The starting design is an antibody Fv that sits against helices and adjoining loops of a TFIIS central domain-containing protein from Cunninghamellaceae. All three CDR loops of its heavy chain (HC) meet the target, helped by two from its light chain (LC).

The target, possibly one domain of the full protein: MSDTIRQKSTELLQHALGENERLAREIEQAIFDLNPQTDDAAYKNAIRSHVFNLKDPSNPSLKEKVLAGTIDPLWFAEMDANAMASLDRRQSNEILRRSSLLDSLDTEQAKPMKRDLDDPDGYHD

The starting design: VH: QVQLVQSGAELKKPGSSVKVSCKASGYNLTKLIINWVKQAPGQGLEWIGRILRGSGLTHYNQDFKDKATLTVDKSTNTAYMELSSLRSEDTAVYYCARSKLGVLLDWGQGTLVTVSS VL: DIQMTQSPSTLSASVGDRVTITCKASENIEKDLSWYQQKPGKAPKLLIYGASTLHTGVPSRFSGSGSGTDFTLTISSLQPDDFATYYCGQGFMGTITFGQGTKVEVK

The two are predicted to dock like this:
């Protein structure tokens, strides 16, 4: 794993975390240690997954909890994509259910899920 | 499978410190996460904190952040817990345990630390 | 922190009995609950993780159930080897907490 790739990964996490450099370094170090050193793809996929879920505008709860320390950085680094999505979905569903007296106009208007797996730098519309 | 072997029993005076070791053996130790757990005589289990072998990142129970210091030596795969400013209430068996996602999978045999004047 | 409350604290039972131990979390922990067994002078041993999944080598008379806040450990037919103290534990979001323990002793 090159230092250039790791520095870029840290920058992506830092940006996703509202420029919290220390927290981004801790999370990157944990993800690096938890993924096979001989398999750059596993590390890169983990970074992309964590960055994507931190930037998901439909579920800000994950990012807020990571920034607040409610979710420990090492525990966050251990989460896979399913665990992060499940937490986000559960928190979002709880909020929506408290306001569920409002309409459910979104059942047919579900926004396309954008899963950007081709650019680790990217914001995609 | 991972095995955890802890250092031997310690008898300490109040105000001193102690450093307990936990040596890991087995396969795939690069991803090792070591936790420490206190059990006072006749009492339940209390989580102290954990440390990641690779980076040395720690997460402490807030009740222990001024009492315990966790470190790791990557070259020997040995985790350490240092307890400072020992008091009689620090008398306990201390366990190390490997975790994944908060599940404590493999446990060391325990280290009795006795604090008496 | 997420508090874990076990019930009962002590349970007297005979070999062959069905034993039920409950654990309640102060907040929703999904299925992130483990059960540990501890015999005197020995380290705890993992029995069940994920609320209901038996750890390797654990006899099938042990079972776990529940999700959210309410969890149960069941021993379908108590054996002599099962007299021990049982702890529930959780690590949801990183901080680990345990119930106070349930001692299962000879009636």
């Amino acid at each position: 794993m090159s230092d250039t790739i790791r520095q870029k990964s840290t920058e992506l996490l830092q940006h996703a975390l509202g420029e919290n450099e220390r927290l981004a370094r801790e999370i990157e170090q944990a993800i690096f240690d938890l993924n096979p050193q001989t398999d750059d793809a596993a590390y890169k996929n983990a970074i992309r997954s964590h960055v994507f879920n931190l930037k998901d505008p439909s579920n800000p709860s994950l990012k807020e909890k990571v920034l607040a320390g409610t979710i420990d950085p090492l525990w966050f680094a251990e989460m896979d994509a399913n665990a992060m999505a499940s937490l986000d979905r559960r928190q979002s569903n709880e909020i929506l259910r408290r306001s569920s007296l409002l309409d459910s106009l979104d059942t047919e208007q579900a926004k396309p899920m954008k899963r950007d797996l081709d650019d680790p730098d990217g914001y995609h519309d | 499978q991972v095995q955890l072997v802890q250092s031997g029993a310690e008898l300490k005076k109040p105000g001193s410190s102690v450093k307990v070791s936990c040596k890991a053996s087995g396969y795939n130790l690069t991803k090792l996460i070591i936790n420490w757990v206190k059990q006072a005589p006749g009492q339940g289990l209390e989580w102290i904190g954990r440390i990641l072998r690779g980076s040395g990142l720690t997460h402490y129970n807030q009740d222990f952040k001024d009492k315990a210091t966790l470190t790791v030596d990557k070259s020997t795969n040995t985790a350490y817990m240092e307890l400072s400013s020992l008091r009689s209430e620090d008398t306990a068996v201390y366990y190390c345990a490997r975790s994944k996602l908060g599940v404590l999978l493999d446990w060391g045999q325990g280290t009795l630390v006795t604090v008496s004047s | 922190d997420i508090q874990m409350t076990q019930s009962p604290s002590t349970l007297s039972a005979s070999v062959g009995d069905r034993v039920t131990i409950t654990c309640k979390a102060s907040e929703n922990i999904e299925k992130d609950l483990s059960w540990y067994q501890q015999k005197p002078g020995k380290a705890p041993k993992l029995l069940i993780y994920g609320a209901s999944t038996l750890h390797t080598g654990v006899p099938s008379r042990f079972s776990g159930s529940g999700s959210g806040t309410d969890f149960t450990l069941t021993i379908s037919s108590l054996q002599p080897d099962d007299f021990a103290t049982y702890y529930c534990g959780q690590g949801f979001m990183g901080t680990i907490t345990f119930g106070q323990g349930t001692k299962v002793e000879v009636k």

Every structure and outcome here is computed, and none has been measured in the lab. Numbering runs sequentially along each chain. Binder residues carry HC or LC, and residues without a prefix belong to the target.

HC Ile33, HC Arg50 and HC Leu52 gather around the target's Leu74. Acidic residues supply polar anchors: Asp72 forms a salt bridge with HC Arg50 and hydrogen bonds with HC His59 and the LC Met93 backbone, Asp33 bonds to HC Ser55, and Glu78 to the HC Leu101 backbone. Each step makes substitutions in the template, the best design so far.

Problem: What do LC N28R, G91Y and G94L do? LC Asn28 has no lasting contact, both glycines graze Trp75, and LC Gly94 also brushes Asp72.

Solution: Predicted binding is about the same, and the template stays. LC Leu94 rests against Trp75 and Glu78, while the other new residues find no steady partner. The pose shifts, HC Arg50 trades Asp72 for Glu78, and hydrogen bonds to Asp33 and Glu78 disappear, so gains and losses may cancel.

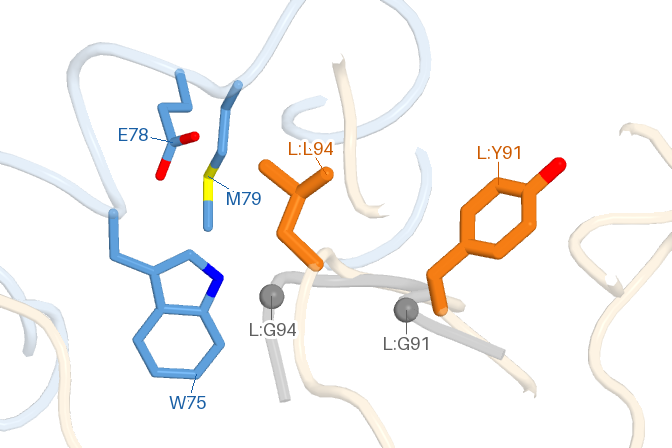
LC G94L and G91Y near Trp75, Glu78 and Met79, with the old binder overlaid on the new pose, old side chains gray, new ones orange and target residues blue. Only one of the repeated predictions is pictured each time, with dashes for its possible hydrogen bonds; the text goes by what most predictions agree on, which may be fewer bonds.

Problem: How about HC I33G with LC N28Y? The isoleucine lies against Leu74 and Glu78, while the asparagine holds nothing steadily.

Solution: The calculation strongly disfavors the pair and cannot place the binder reliably. Glycine has no side chain to cover Leu74, a plausible cost, though the tyrosine may contribute.

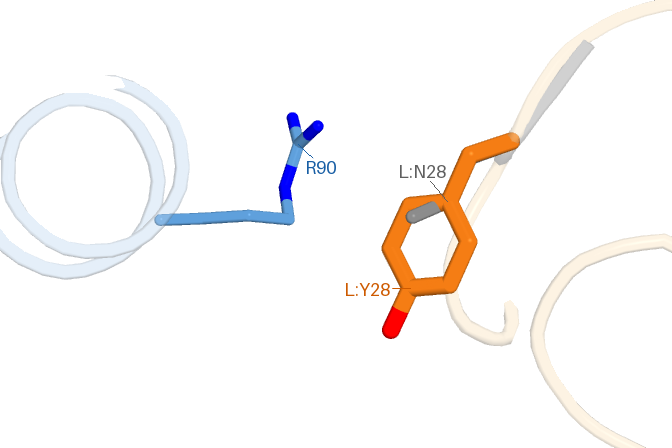
LC N28Y near Arg90, overlaid on the template's pose.

Problem: What happens with HC I33T and S55D? The isoleucine contacts Leu74 and Glu78, and the serine hydrogen bonds to Asp33.

Solution: This is predicted to impair binding severely, with no dependable pose. Aspartate would put a negative charge beside Asp33, and threonine offers Leu74 less nonpolar surface. Either could be responsible.

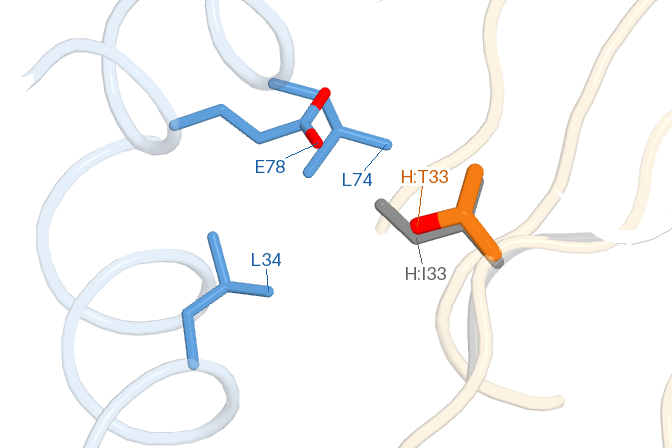
HC I33T near Leu34, Leu74 and Glu78, overlaid on the template's pose.

Problem: HC Leu57 leans on Glu26, HC Lys100 skims Glu78, and HC Leu101 meets Glu78 through packing and a backbone bond. What follows from HC L57S, K100W and L101P?

Solution: By the model, this variant is far less likely to bind, and its placement is uncertain. Proline lacks a backbone NH and restricts loop shape, so it may disrupt the Glu78 bond, but its effect is not isolated.

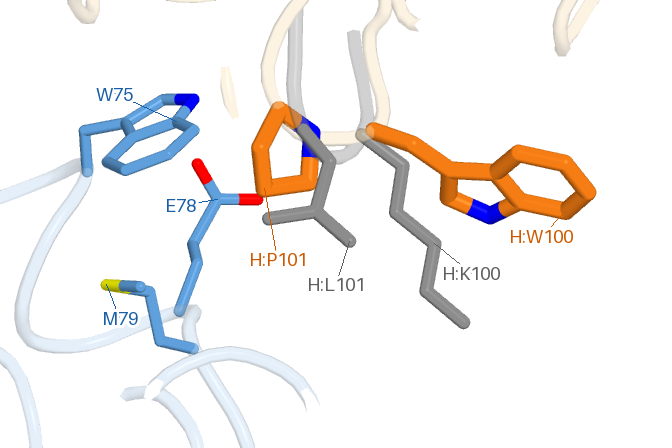
HC L101P and K100W near Trp75, Glu78 and Met79, overlaid on the template's pose.

Problem: How does CDR-H2 take HC L52I and L57S? HC Leu52 nestles among Ala30, Asp33 and Leu74, and HC Leu57 touches Glu26.

Solution: The pair is disfavored by the calculation. In a shifted pose, HC Ile52 keeps Asp33 and Leu74 but loses Ala30, and HC Ser57 leaves Glu26 and only grazes Gln29 and Asp33. Earlier branching in one side chain and a shorter reach in the other probably loosen the fit along this helix.

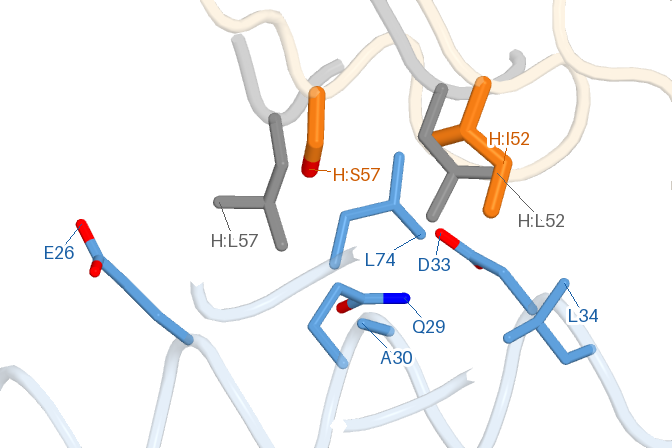
HC L52I and L57S with Glu26, Gln29, Ala30, Asp33 and Leu74.

Problem: What comes of HC I33F with L101P? Both original residues contact Glu78, and the isoleucine also covers Leu74.

Solution: Predicted binding falls sharply, and no clear pose emerges. Phenylalanine may be too bulky beside Leu74, while proline could again distort CDR-H3.

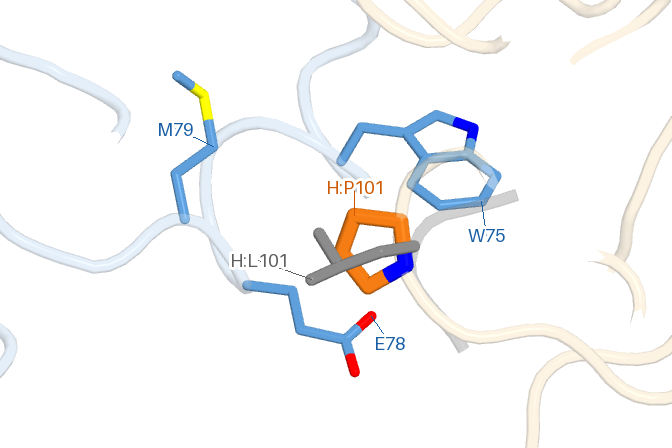
HC L101P beside Trp75, Glu78 and Met79.

Problem: What if HC L52Y joins LC N28K? The leucine touches Ala30, Asp33 and Leu74, and the asparagine has no regular partner.

Solution: The calculation heavily disfavors them, leaving the pose unresolved. A tyrosine ring may overfill the space that leucine occupies between two target helices.

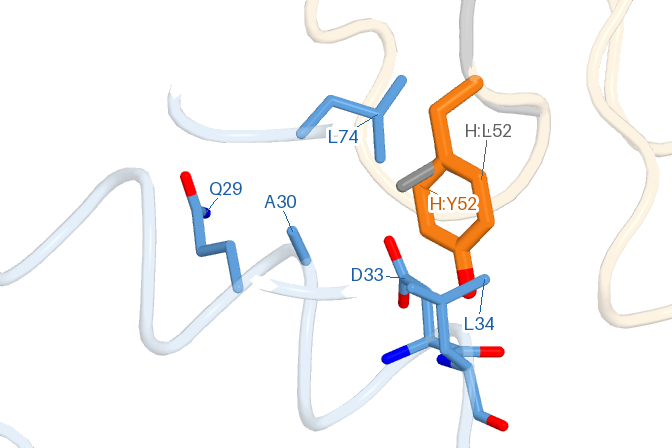
HC L52Y near Ala30, Asp33 and Leu74, overlaid on the template's pose.

Problem: How do HC L57H and LC N28E fare? Of the old residues, only the leucine has a steady contact, with Glu26.

Solution: Binding becomes much less likely, by the model. With no trustworthy pose the cause is unclear, though a flat, polar histidine may pack less well than leucine.

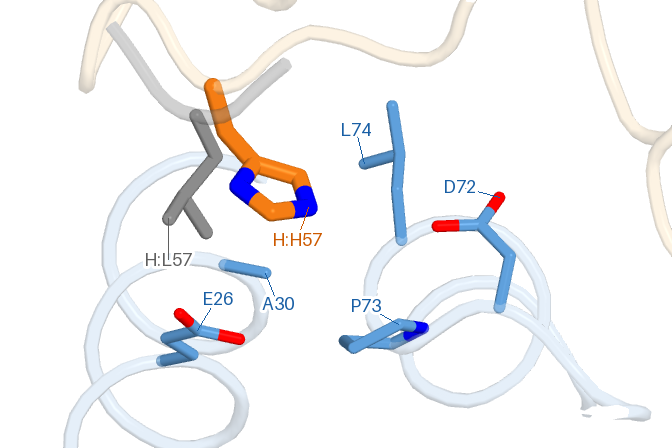
HC L57H with Glu26, Ala30, Pro73 and Leu74.

Problem: What about HC R50Y and L52F with LC N28V? The arginine pairs with Asp72 and shares Leu74 with the leucine, while the asparagine is unengaged.

Solution: The set is predicted to impair binding greatly, and the binder has no assured position. Tyrosine cannot replace the salt bridge, and two new rings could crowd Leu74.

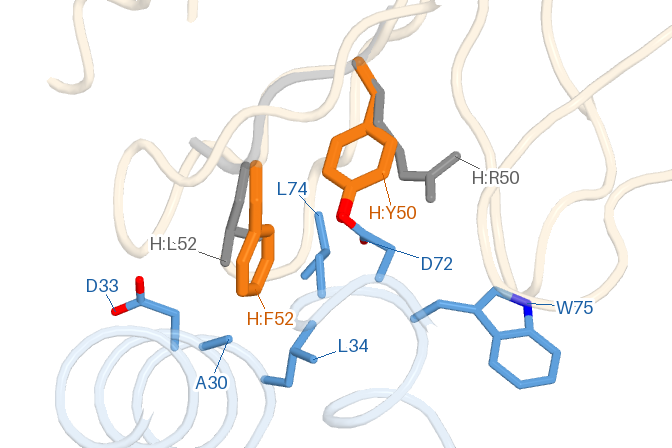
HC L52F and R50Y near Ala30, Asp72 and Leu74, overlaid on the template's pose.

Problem: HC Leu52 meets Ala30, Asp33 and Leu74, while LC Asn28 makes no stable contact. What do the charges of HC L52K and LC N28D bring?

Solution: They are strongly disfavored, and the calculation settles on no pose. Although lysine could in principle pair with Asp33, burying its charge beside Ala30 and Leu74 probably costs more.

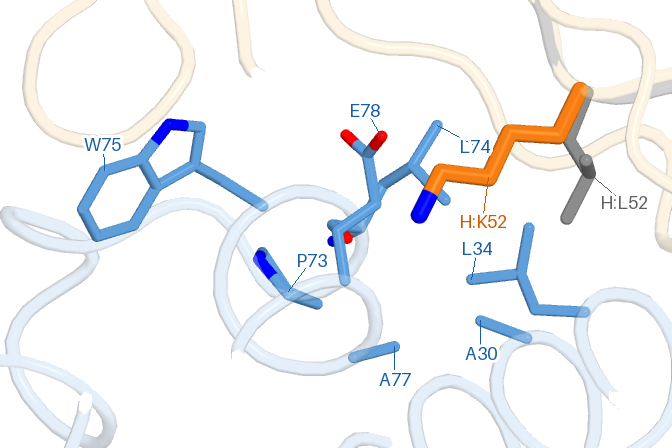
HC L52K near Ala30, Leu34, Leu74 and Glu78, overlaid on the template's pose.

Problem: What is the effect of HC T30S and L57R? The threonine just reaches Asp33, and the leucine rests on Glu26.

Solution: The model finds binding far less likely and gives no reliable arrangement. Arginine might seem a natural partner for Glu26, but a nearby opposite charge guarantees no salt bridge. The contacts do not explain this loss.

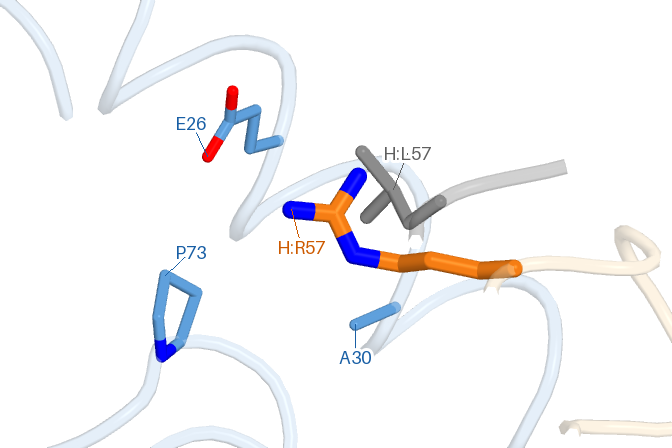
HC L57R with Glu26, Ala30 and Pro73.

Problem: How do HC I33T and L52I behave together? Both original side chains press against Leu74.

Solution: Predicted binding is badly impaired, with the pose in doubt. HC L52I did less harm alongside HC L57S, which suggests that the threonine, or altering two neighbors of Leu74 at once, is costly.

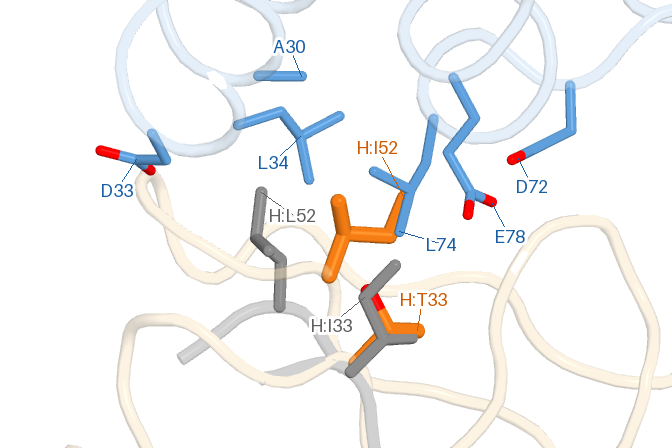
HC L52I and I33T near Ala30, Leu74 and Glu78, overlaid on the template's pose.

Problem: Where do HC I33T, G54V and L101P lead? The isoleucine touches Leu74 and Glu78, the glycine brushes Asp33, and the leucine's backbone bonds to Glu78.

Solution: The calculation disfavors the trio by a wide margin and offers no firm pose. Valine and proline both limit backbone freedom and might reshape their loops, on top of any packing lost with threonine.

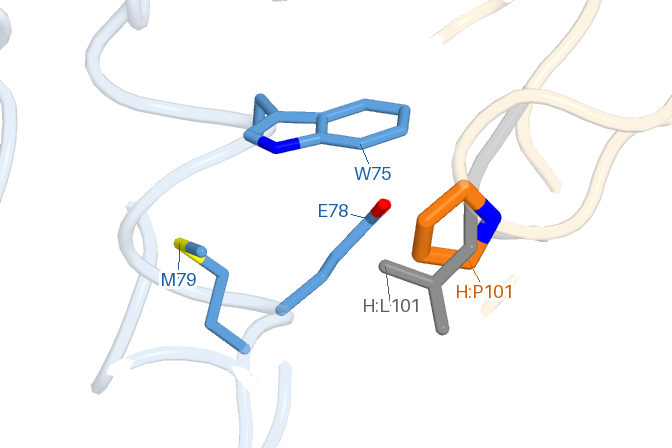
HC L101P near Trp75, Glu78 and Met79.

Problem: What do HC L101S, LC E30Q and LC F92Y do? The leucine contacts Glu78, the glutamate forms a salt bridge with Arg90, and the phenylalanine grazes Trp75 and Arg90.

Solution: They are predicted to improve binding, and all three enter the template. HC Ser101 keeps the backbone bond to Glu78, so leucine's bulk seems dispensable. LC Gln30 hydrogen bonds to Ser86, and LC Tyr92 lightly touches Trp75 and Leu87. The Arg90 salt bridge and the backbone bond between LC Met93 and Asp72 are lost, so the contacts alone do not account for the gain.

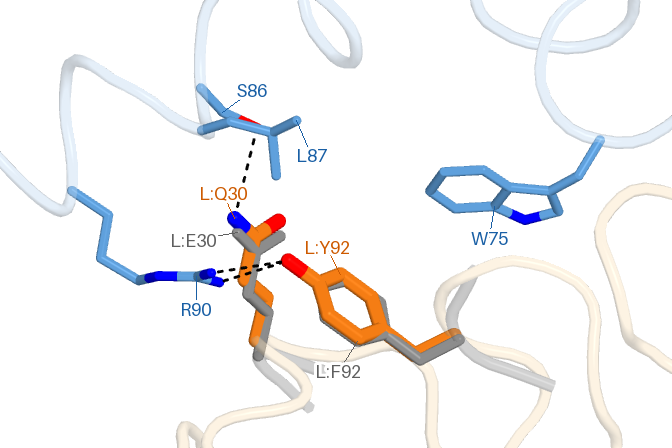
LC E30Q and F92Y with Trp75, Ser86, Leu87 and Arg90.

Problem: How does this template respond to HC G54Y and LC G94V? The HC glycine skims Asp33, and the LC glycine skims Asp72 and Trp75.

Solution: The variant is much less likely to bind, by the model, and cannot be placed with confidence. LC position 94 accepted leucine earlier, so suspicion leans toward HC position 54, where the loop may need glycine's flexibility.

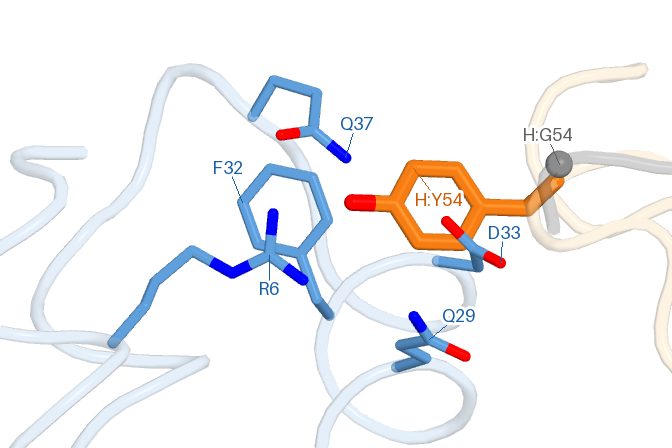
HC G54Y near Gln29, Phe32 and Asp33, overlaid on the template's pose.

Problem: What results from HC L52V and L57F with LC N28D? HC Leu52 contacts Ala30, Asp33 and Leu74, HC Leu57 now lies against Glu26, Pro73 and Leu74, and LC Asn28 grazes Arg90.

Solution: A large loss of binding is predicted, without a credible pose. Valine may be too short and phenylalanine too broad, hinting that shape matters here as well as hydrophobicity.

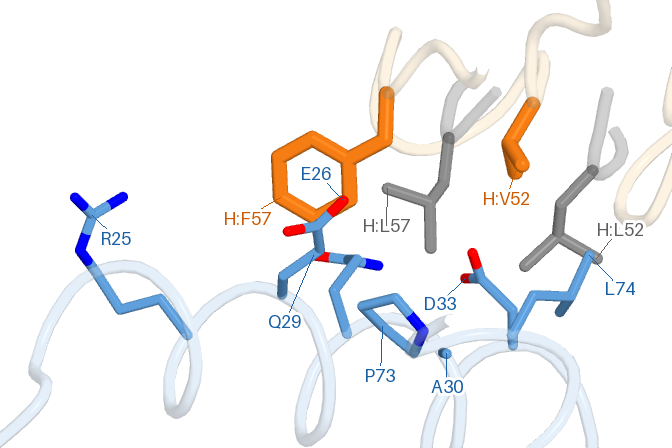
HC L57F and L52V with Glu26, Ala30, Asp33, Pro73 and Leu74.

Problem: What happens with LC D32F and M93L? The aspartate has no steady contact, and the methionine lies along Lys65 and Ile71.

Solution: The calculation favors the pair, and both are kept. LC Phe32 packs against Trp75, as does LC Tyr92. LC Leu93 contacts Thr70, Ile71 and Trp75, and its backbone regains the bond to Asp72. Enclosing the tryptophan in nonpolar side chains plausibly outweighs HC Leu57 losing Leu74 and LC Gln30 losing Ser86, though neither substitution is tested alone.

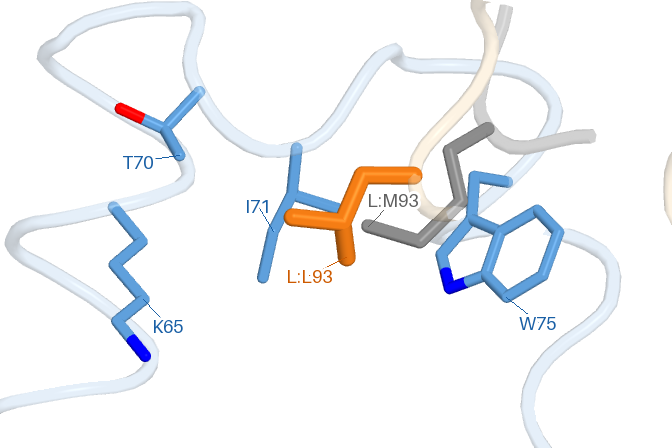
LC M93L with Lys65, Thr70, Ile71 and Trp75.

This template is the best design overall, carrying HC L101S and LC E30Q, D32F, F92Y and M93L. By the model it is far more likely to bind than the start, and its predicted interface is moderately confident.

The final design: VH: QVQLVQSGAELKKPGSSVKVSCKASGYNLTKLIINWVKQAPGQGLEWIGRILRGSGLTHYNQDFKDKATLTVDKSTNTAYMELSSLRSEDTAVYYCARSKSGVLLDWGQGTLVTVSS VL: DIQMTQSPSTLSASVGDRVTITCKASENIQKFLSWYQQKPGKAPKLLIYGASTLHTGVPSRFSGSGSGTDFTLTISSLQPDDFATYYCGQGYLGTITFGQGTKVEVK

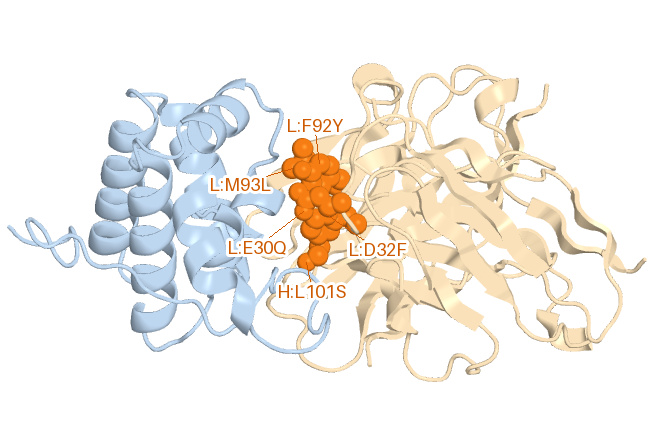
The final complex, with the target pale blue, the binder pale orange and side chains that differ from the start as orange spheres.

What does this target want from a binder? Because substitutions always came in groups, the lessons for single positions are inferences. The predictions favor medium-sized aliphatic side chains around Leu74 and the neighboring helix: HC Ile33, HC Leu52 and HC Leu57. They favor polar partners for the acidic anchors, with HC Arg50 and HC His59 at Asp72, HC Ser55 at Asp33, and the backbone of HC Ser101 at Glu78. Around Trp75, they favor a cluster of LC Phe32, LC Tyr92 and LC Leu93, while the salt bridge to Arg90 appears expendable.

The predictions disfavor designs that resize, rebranch or add polarity to the aliphatic HC trio, remove the positive charge facing Asp72, or set an acid against Asp33. They also argue against proline at HC position 101 and against replacing HC Gly54 with a bulky residue.